# Binding a strand edge on a Nudix hydrolase domain

The edge of a β-strand offers a binder backbone hydrogen bonds, but water makes those bonds too. To compete, the binder also needs side chains that suit the surrounding surface, which here mixes greasy patches, a polar loop and a helix bearing acidic residues. The target is a Nudix hydrolase domain-containing protein from a Bacillota bacterium.

Target sequence: MQYPKHIVYVTGIIENEQGEILMIKSSYRPGWEPPGGIVELGEDAITAVVREVKEETGYDVKITGILSVVQNTGSPGSEAKFGLVFKGEPTGGQAQTSAESLAVAWLPPDQALELIQAEGMKVRVLDALAFAGKVNFKAYISKPSFQVVRELR

Starting minibinder, 69 residues: RRLVLTVTVPLYDKNITEEEIKEKRKEDFEVGMEIVEELEEVGYRLVEIHGKFDEKEKRYTVTFVLEKR

Predicted structure:
Amino acid sequence: MQYPKHIVYVTGIIENEQGEILMIKSSYRPGWEPPGGIVELGEDAITAVVREVKEETGYDVKITGILSVVQNTGSPGSEAKFGLVFKGEPTGGQAQTSAESLAVAWLPPDQALELIQAEGMKVRVLDALAFAGKVNFKAYISKPSFQVVRELR
Amino acid sequence: RRLVLTVTVPLYDKNITEEEIKEKRKEDFEVGMEIVEELEEVGYRLVEIHGKFDEKEKRYTVTFVLEKR
């Protein structure tokens, strides 16, 4: 017997002094999204988000808080995932693309939201912008269509 | 507000030919311009294009600078 497994994903909401957030043009899915990726065995989640931000954007960052937990509960054709959404700030580096990112940009939040096409990514940014001192939780399914099935703020 | 868009062209080792590098740079510039065109549809305007060689990373970078009023 095997226990159920979930992918752990991290997302970095990185804000500069001008209030812009760090975004990438995805090479794998339509639209723009905040940087992030899968937590690897042997690293903690903060190490993972710092690594993914560096790999996908070229920026060094420090993580200053956790904003939300997002869960895709999974279904046929969709993998089960837990997402941790972190807040951070740039500390160095400069924009560079990767195999996963076709472009890197700092965007005002309202413009970033207009360019996000994946609903799960839009939720992450919306919840980050609405952060009021309490970590929120949101569960959703992606198939047959995007649907939020639980929220705790 | 200024949007800075970066498209990077990685340089490979000495086994890649000058012609292959030139073709890759054209392809990456075209990808960058497609992204610029998408952004122009939502109200941005291209104002500057900069090329830079990053000696440390061995990469050529094209930066597209856009504004929205």

The structures and changes in binding described here are all predicted, not measured.

The binder's first strand pairs with the target through a backbone hydrogen bond from its T6 to the target's V104, while its helix rests against the target's K25, L102 and L115. Each design mutates the baseline, meaning the best design so far, and is compared with it.

## R1Y and K68N

First come R1Y and K68N. Predicted affinity for the target: worsened.

In the baseline, R1 opens the first strand and lies against the target's P108, while K68, on the third strand, grazes the target's E114. The mutant cannot be placed reliably on the target. Losing two positive charges near an acidic helix may matter, but the effects cannot be separated. Neither mutation is kept.

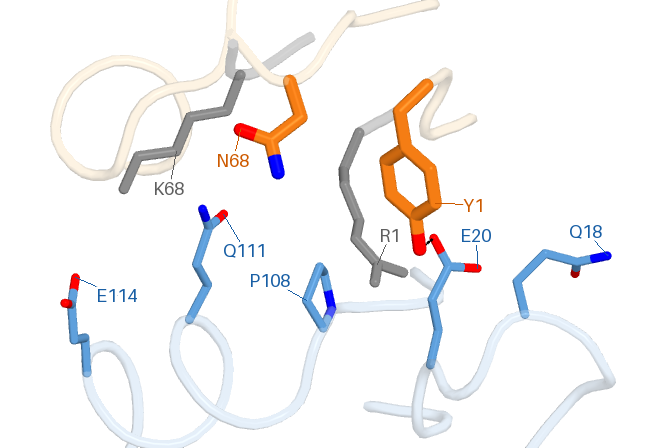
R1Y and K68N, with old side chains in gray, new ones in orange, and target residues including P108, Q111 and E114 in blue. Dashes in these pictures mark polar contacts in a single prediction; the text follows the consensus of the predictions, so the two can differ.

## L5K and E57Y

The binder with L5K and E57Y is predicted to fall far short of the baseline.

L5, on the first strand, nestles against the target's W32 and A103, whereas loop residue E57 makes no lasting contact. No dependable pose emerges for the mutant. A charge forced onto a hydrophobic patch is the likelier culprit, though this pair cannot prove it. Both are dropped.

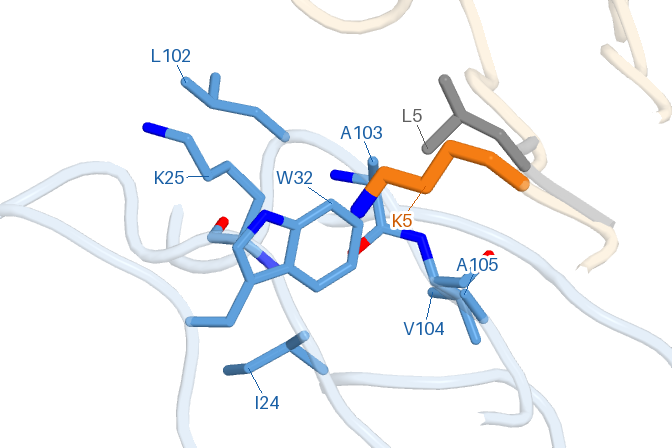
L5K laid onto the earlier design's pose, near the target's K25, W32 and A103.

## R1A

Let's talk about R1A. It makes little difference to predicted binding.

Alanine gives up arginine's packing against the target's P108 and only brushes its Q111. That packing therefore seems dispensable in this baseline. With nothing gained, R1 stays.

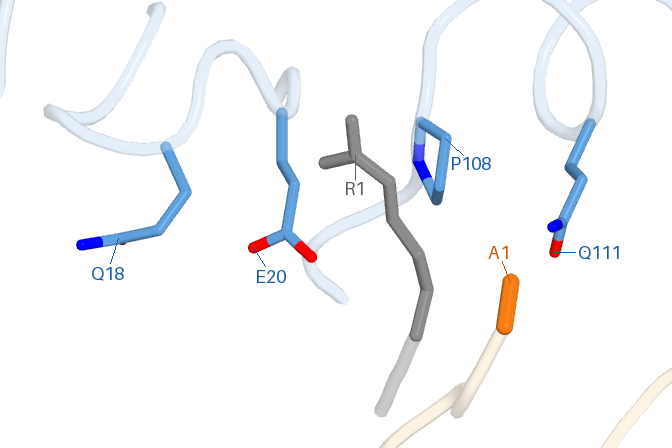
R1A beside the target's P108 and Q111.

## I35L

Predicted binding after I35L is weaker.

I35 reaches from the binder's helix to the target's K25 and L102. Leucine is the same size and similarly greasy, but branches one carbon farther from the backbone. This suggests that shape matters here, although the mutant's placement is too uncertain to show how. Isoleucine stays.

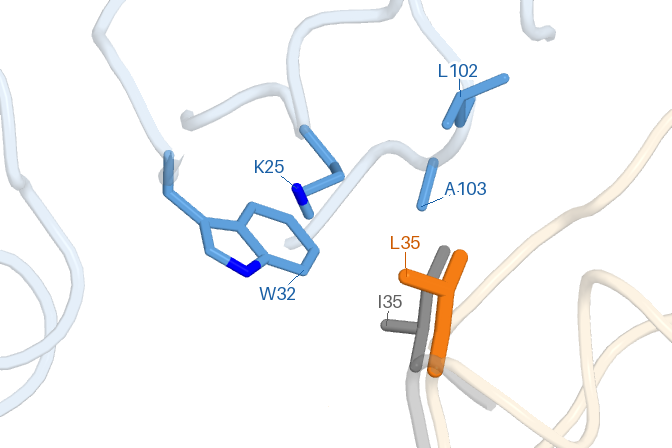
I35L among the target's K25, W32, L102 and A103.

## R1Q and L3K

Next come R1Q and L3K. Computed affinity: worsened.

Before mutation, R1 meets the target's P108, and its strand neighbor L3 covers the target's A105 and L107. Afterward, there is no trustworthy pose. Since position 1 tolerates alanine, suspicion falls on the lysine, whose charge is a poor match for those nonpolar partners. The baseline stands.

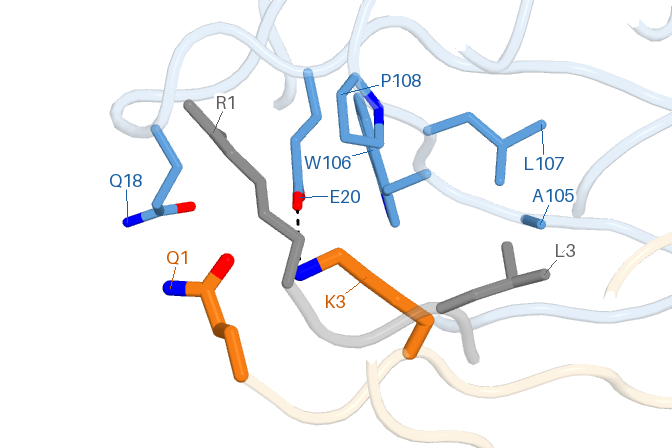
L3K and R1Q near the target's A105, L107 and P108.

## K52W

The binder with K52W roughly matches the baseline in predicted binding.

On the second strand, lysine and tryptophan alike only skim the target's Q94, so the large ring apparently finds little to cover. Elsewhere, the binder's Y44 loses its packing against the target's Q111. The mutation is not kept.

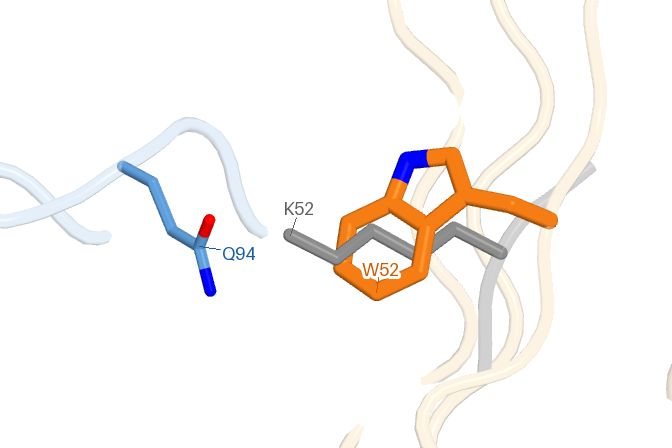
K52W next to the target's Q94.

## V7R

Consider V7R. It is predicted to help binding a great deal.

Valine at this first-strand position hardly reaches the target's T97 and L102. Arginine lies against the target's A103 and hydrogen-bonds to the backbone of its L102. The gain plausibly comes from having both a long hydrocarbon stem for packing and a tip that donates hydrogen bonds. Although the binder's L3 loses its packing against the target's A105, this design becomes the baseline.

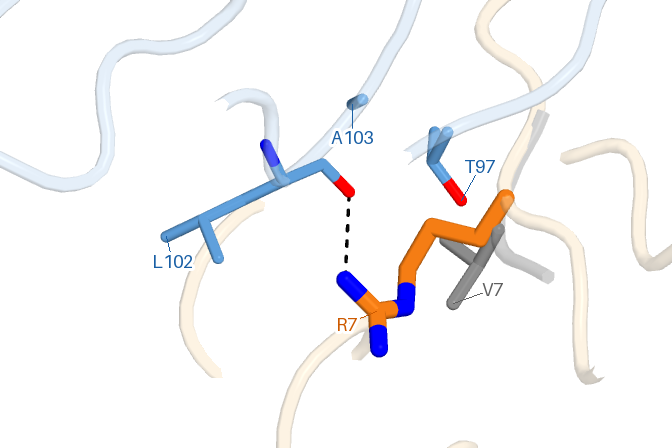
V7R with the target's T97, L102 and A103.

## L5E and I35Q

Modelled binding after L5E and I35Q is much weaker.

The binder's L5 and I35 cover adjoining target surfaces, W32 and A103 from the strand and K25 and L102 from the helix. With both replaced, no convincing complex is found. Glutamate and glutamine are costly to strip of water, so either could be responsible. Both are discarded.

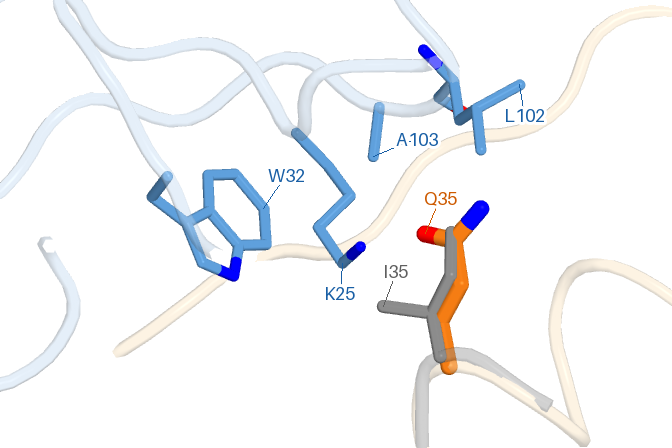
I35Q overlaid on the earlier design's pose, with the target's K25, W32, L102 and A103.

## R2K

Now R2K. Expected affinity for the target: worsened.

This first-strand swap preserves the positive charge, and both residues make only glancing contact with the target's Q111. The contacts do not explain the loss. R2 stays.

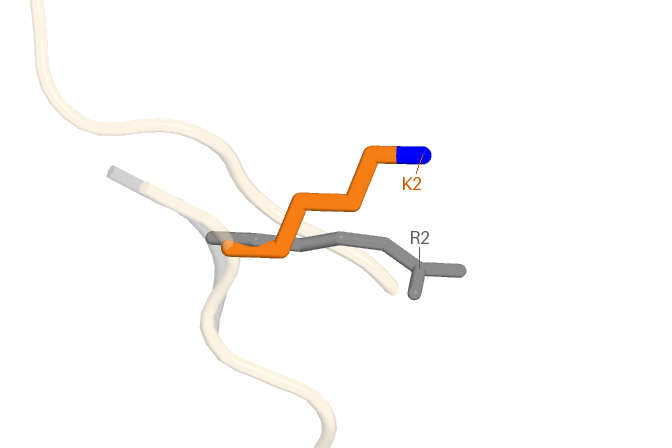
R2K, with no target residue close enough to draw.

## R1S

The binder with R1S is predicted to underperform the baseline.

In the V7R baseline, R1 has no steady partner, whereas serine hydrogen-bonds to the target's Q111. The contacts leave the decline unexplained, especially as alanine is tolerated in the starting design. An added hydrogen bond evidently need not be a net gain, and serine is dropped.

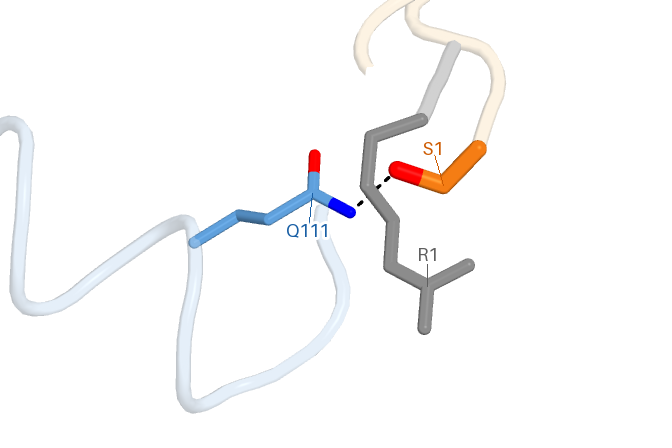
R1S beside the target's Q111.

## V4I

Let's look at V4I. It hurts predicted binding badly.

V4, on the pairing strand, lightly touches the target's V104, A105 and W106. Isoleucine retains the first two contacts, and the binder's R1 settles against the target's P108. Such small shifts do not account for so large a loss. Valine stays.

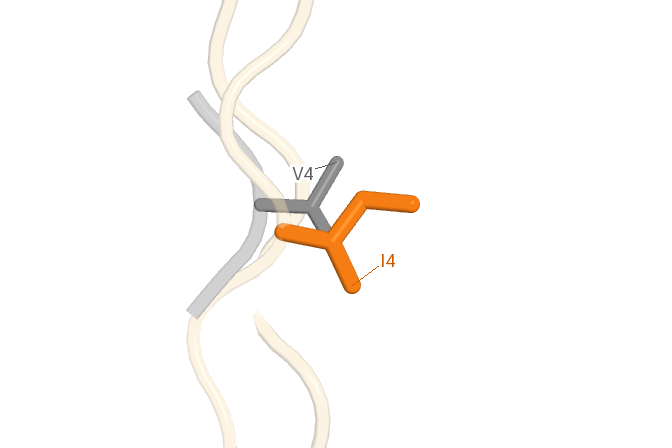
V4I, shown without target residues because none is near enough to draw.

## K68G

Computed binding after K68G is much weaker.

In this baseline, K68 forms a salt bridge with the target's E114, and glycine leaves no stable contact. The lost charge pair is a likely cause, though glycine's flexibility could also loosen the binder's third strand. Lysine is retained.

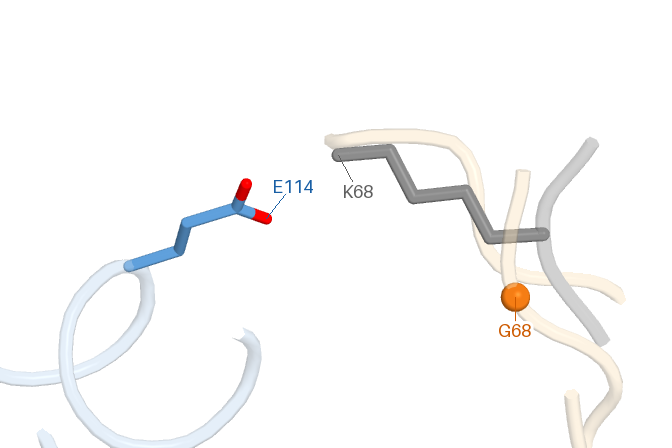
K68G and the target's E114.

## V42A and D54I

Next are V42A and D54I. Predicted affinity: sharply worsened.

Before and after, helix position 42 grazes the target's L115, and second-strand position 54 grazes the target's Q94. Elsewhere, the binder's E57 gains a hydrogen bond to that glutamine, while its T8 loses one to the target's T97. A disturbed hold on the target's loop may contribute, but neither mutation can be singled out. Neither is kept.

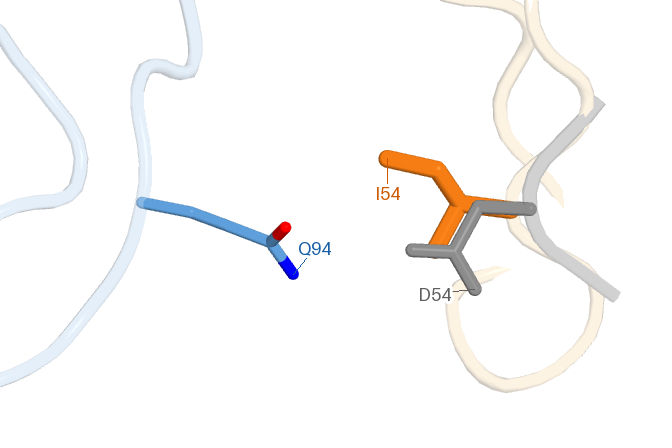
D54I near the target's Q94.

## L39T and D54W

The binder with L39T and D54W is expected to bind far less well than the baseline.

L39 on the helix presses against the target's L115, a contact the shorter, more polar threonine loses. Tryptophan at 54 turns a light touch on the target's Q94 into packing. The binder's R7 also gains packing with the target's L102, while its R59 loses packing with the target's Q96. The losses may outweigh the gains, though either mutation could be at fault. The baseline holds.

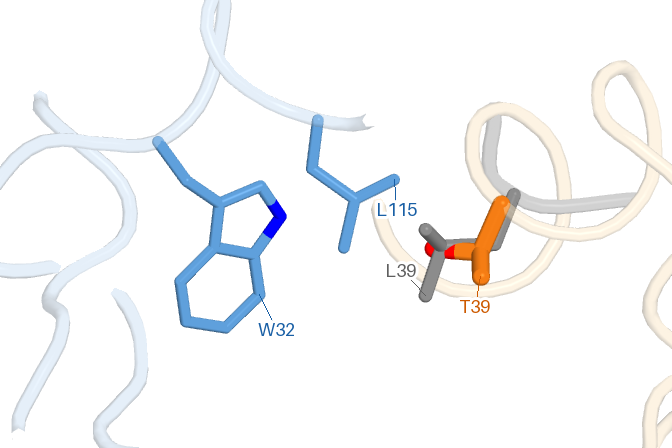
L39T with the target's W32 and L115.

## L5M and E34I

Let's talk about L5M and E34I. Together they help predicted binding.

Methionine covers the target's W32 and A103 just as leucine does, and helix position 34 makes no persistent contact either way. A flexible, sulfur-containing side chain may fit the tryptophan ring better, or isoleucine may act within the binder, so the credit cannot be assigned. Both join V7R in the new baseline.

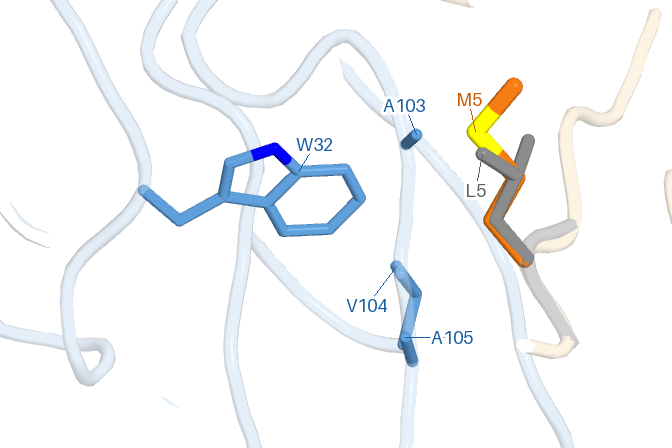
L5M with the target's W32, A103, V104 and A105.

## R1T and R2L

Predicted binding after R1T and R2L is much weaker.

In the current baseline, R1 forms a salt bridge with the target's D110 and leans on its Q111, to which R2's backbone hydrogen-bonds. Threonine merely brushes the target's P108 and Q111, and leucine finds no steady partner. Losing these polar links and two positive charges probably loosens this end of the strand. Both arginines stay.

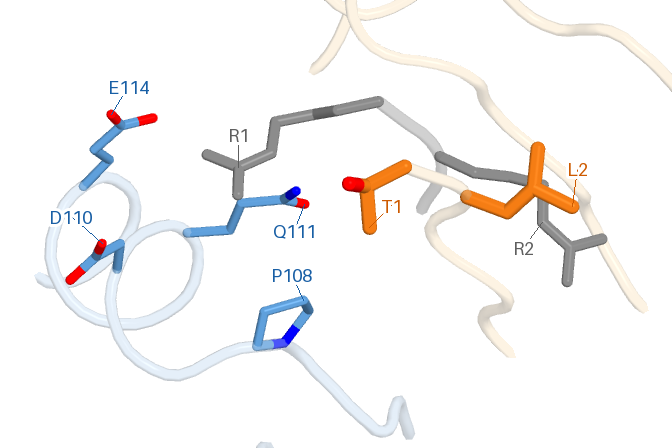
R1T and R2L near the target's P108, D110, Q111 and E114.

## V42K

Now V42K. Modelled affinity: roughly maintained.

Valine just reaches the target's L115 from the binder's helix. Lysine also skims the target's E114 and Q117 but forms no salt bridge, suggesting that being near an acid is not enough. The baseline is unchanged.

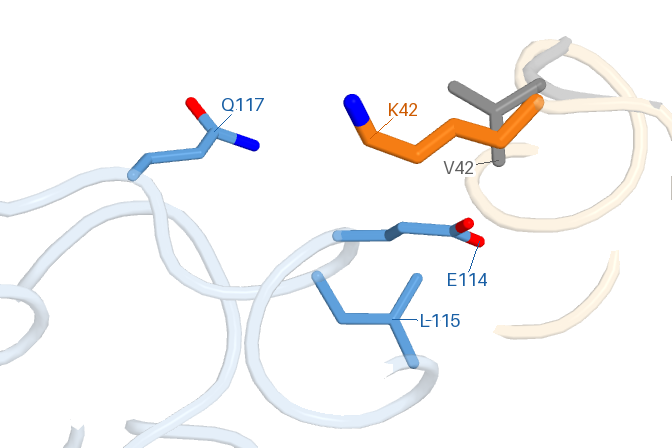
V42K beside the target's E114, L115 and Q117.

## T6Q and T8A

The binder with T6Q and T8A is predicted to be about level with the baseline.

Glutamine at 6 preserves both the packing against the target's A95 and the backbone pairing with its V104. Alanine at 8 loses threonine's side-chain hydrogen bonds to the target's T97, but bonds to that residue through its backbone and packs against the target's A95 as well as Q96. This stretch of strand seems to rely largely on its backbone. Neither mutation is carried forward.

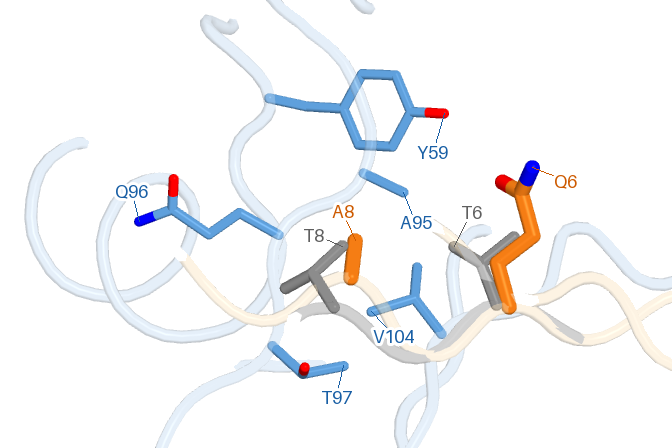
T6Q and T8A with target residues including A95, Q96, T97 and V104.

## What this target wants

The best design carries L5M, V7R and E34I, and is predicted to bind far better than the start.

Its sequence: RRLVMTRTVPLYDKNITEEEIKEKRKEDFEVGMIIVEELEEVGYRLVEIHGKFDEKEKRYTVTFVLEKR

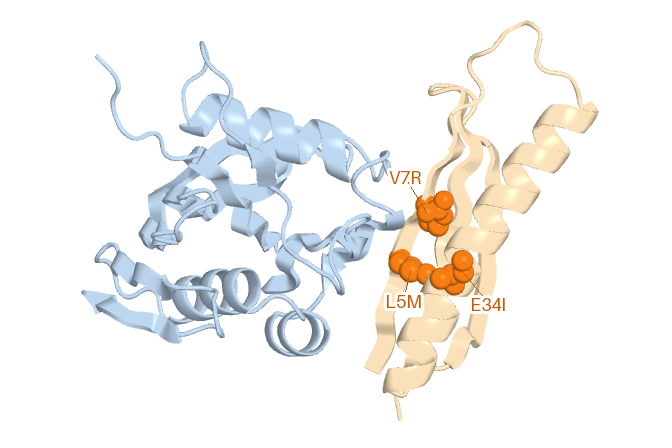
The whole final complex, with the target in pale blue, the binder in pale orange and the side chains that differ from the start as orange spheres.

The predictions favor a first strand whose backbone bonds to the target's V104 and T97, with some freedom in the side chains at binder positions 6 and 8. The clearest single gain is arginine at 7, long enough to lie against the target's A103 and bond to the backbone of its L102.

They also favor hydrophobic side chains around that strand: leucine at 3 for the target's L107, methionine or leucine at 5 for its W32 and A103, isoleucine at 35 for its K25 and L102, and leucine at 39 for its L115.

Polar contacts complete the modelled interface. The binder's R1, E38 and K68 form salt bridges with the target's D110, K25 and E114, respectively. Its Y44, D54 and R59 hydrogen-bond to the target's Q111, Q94 and Q96.

The predictions disfavor polar or charged residues at binder positions 3, 5, 35 and 39, and hydrophobic ones at 54, though all of that evidence comes from paired mutations. They also argue against removing K68 or the opening pair of arginines. Even conservative swaps deserve caution, since R2K, V4I and I35L each weaken predicted binding on their own.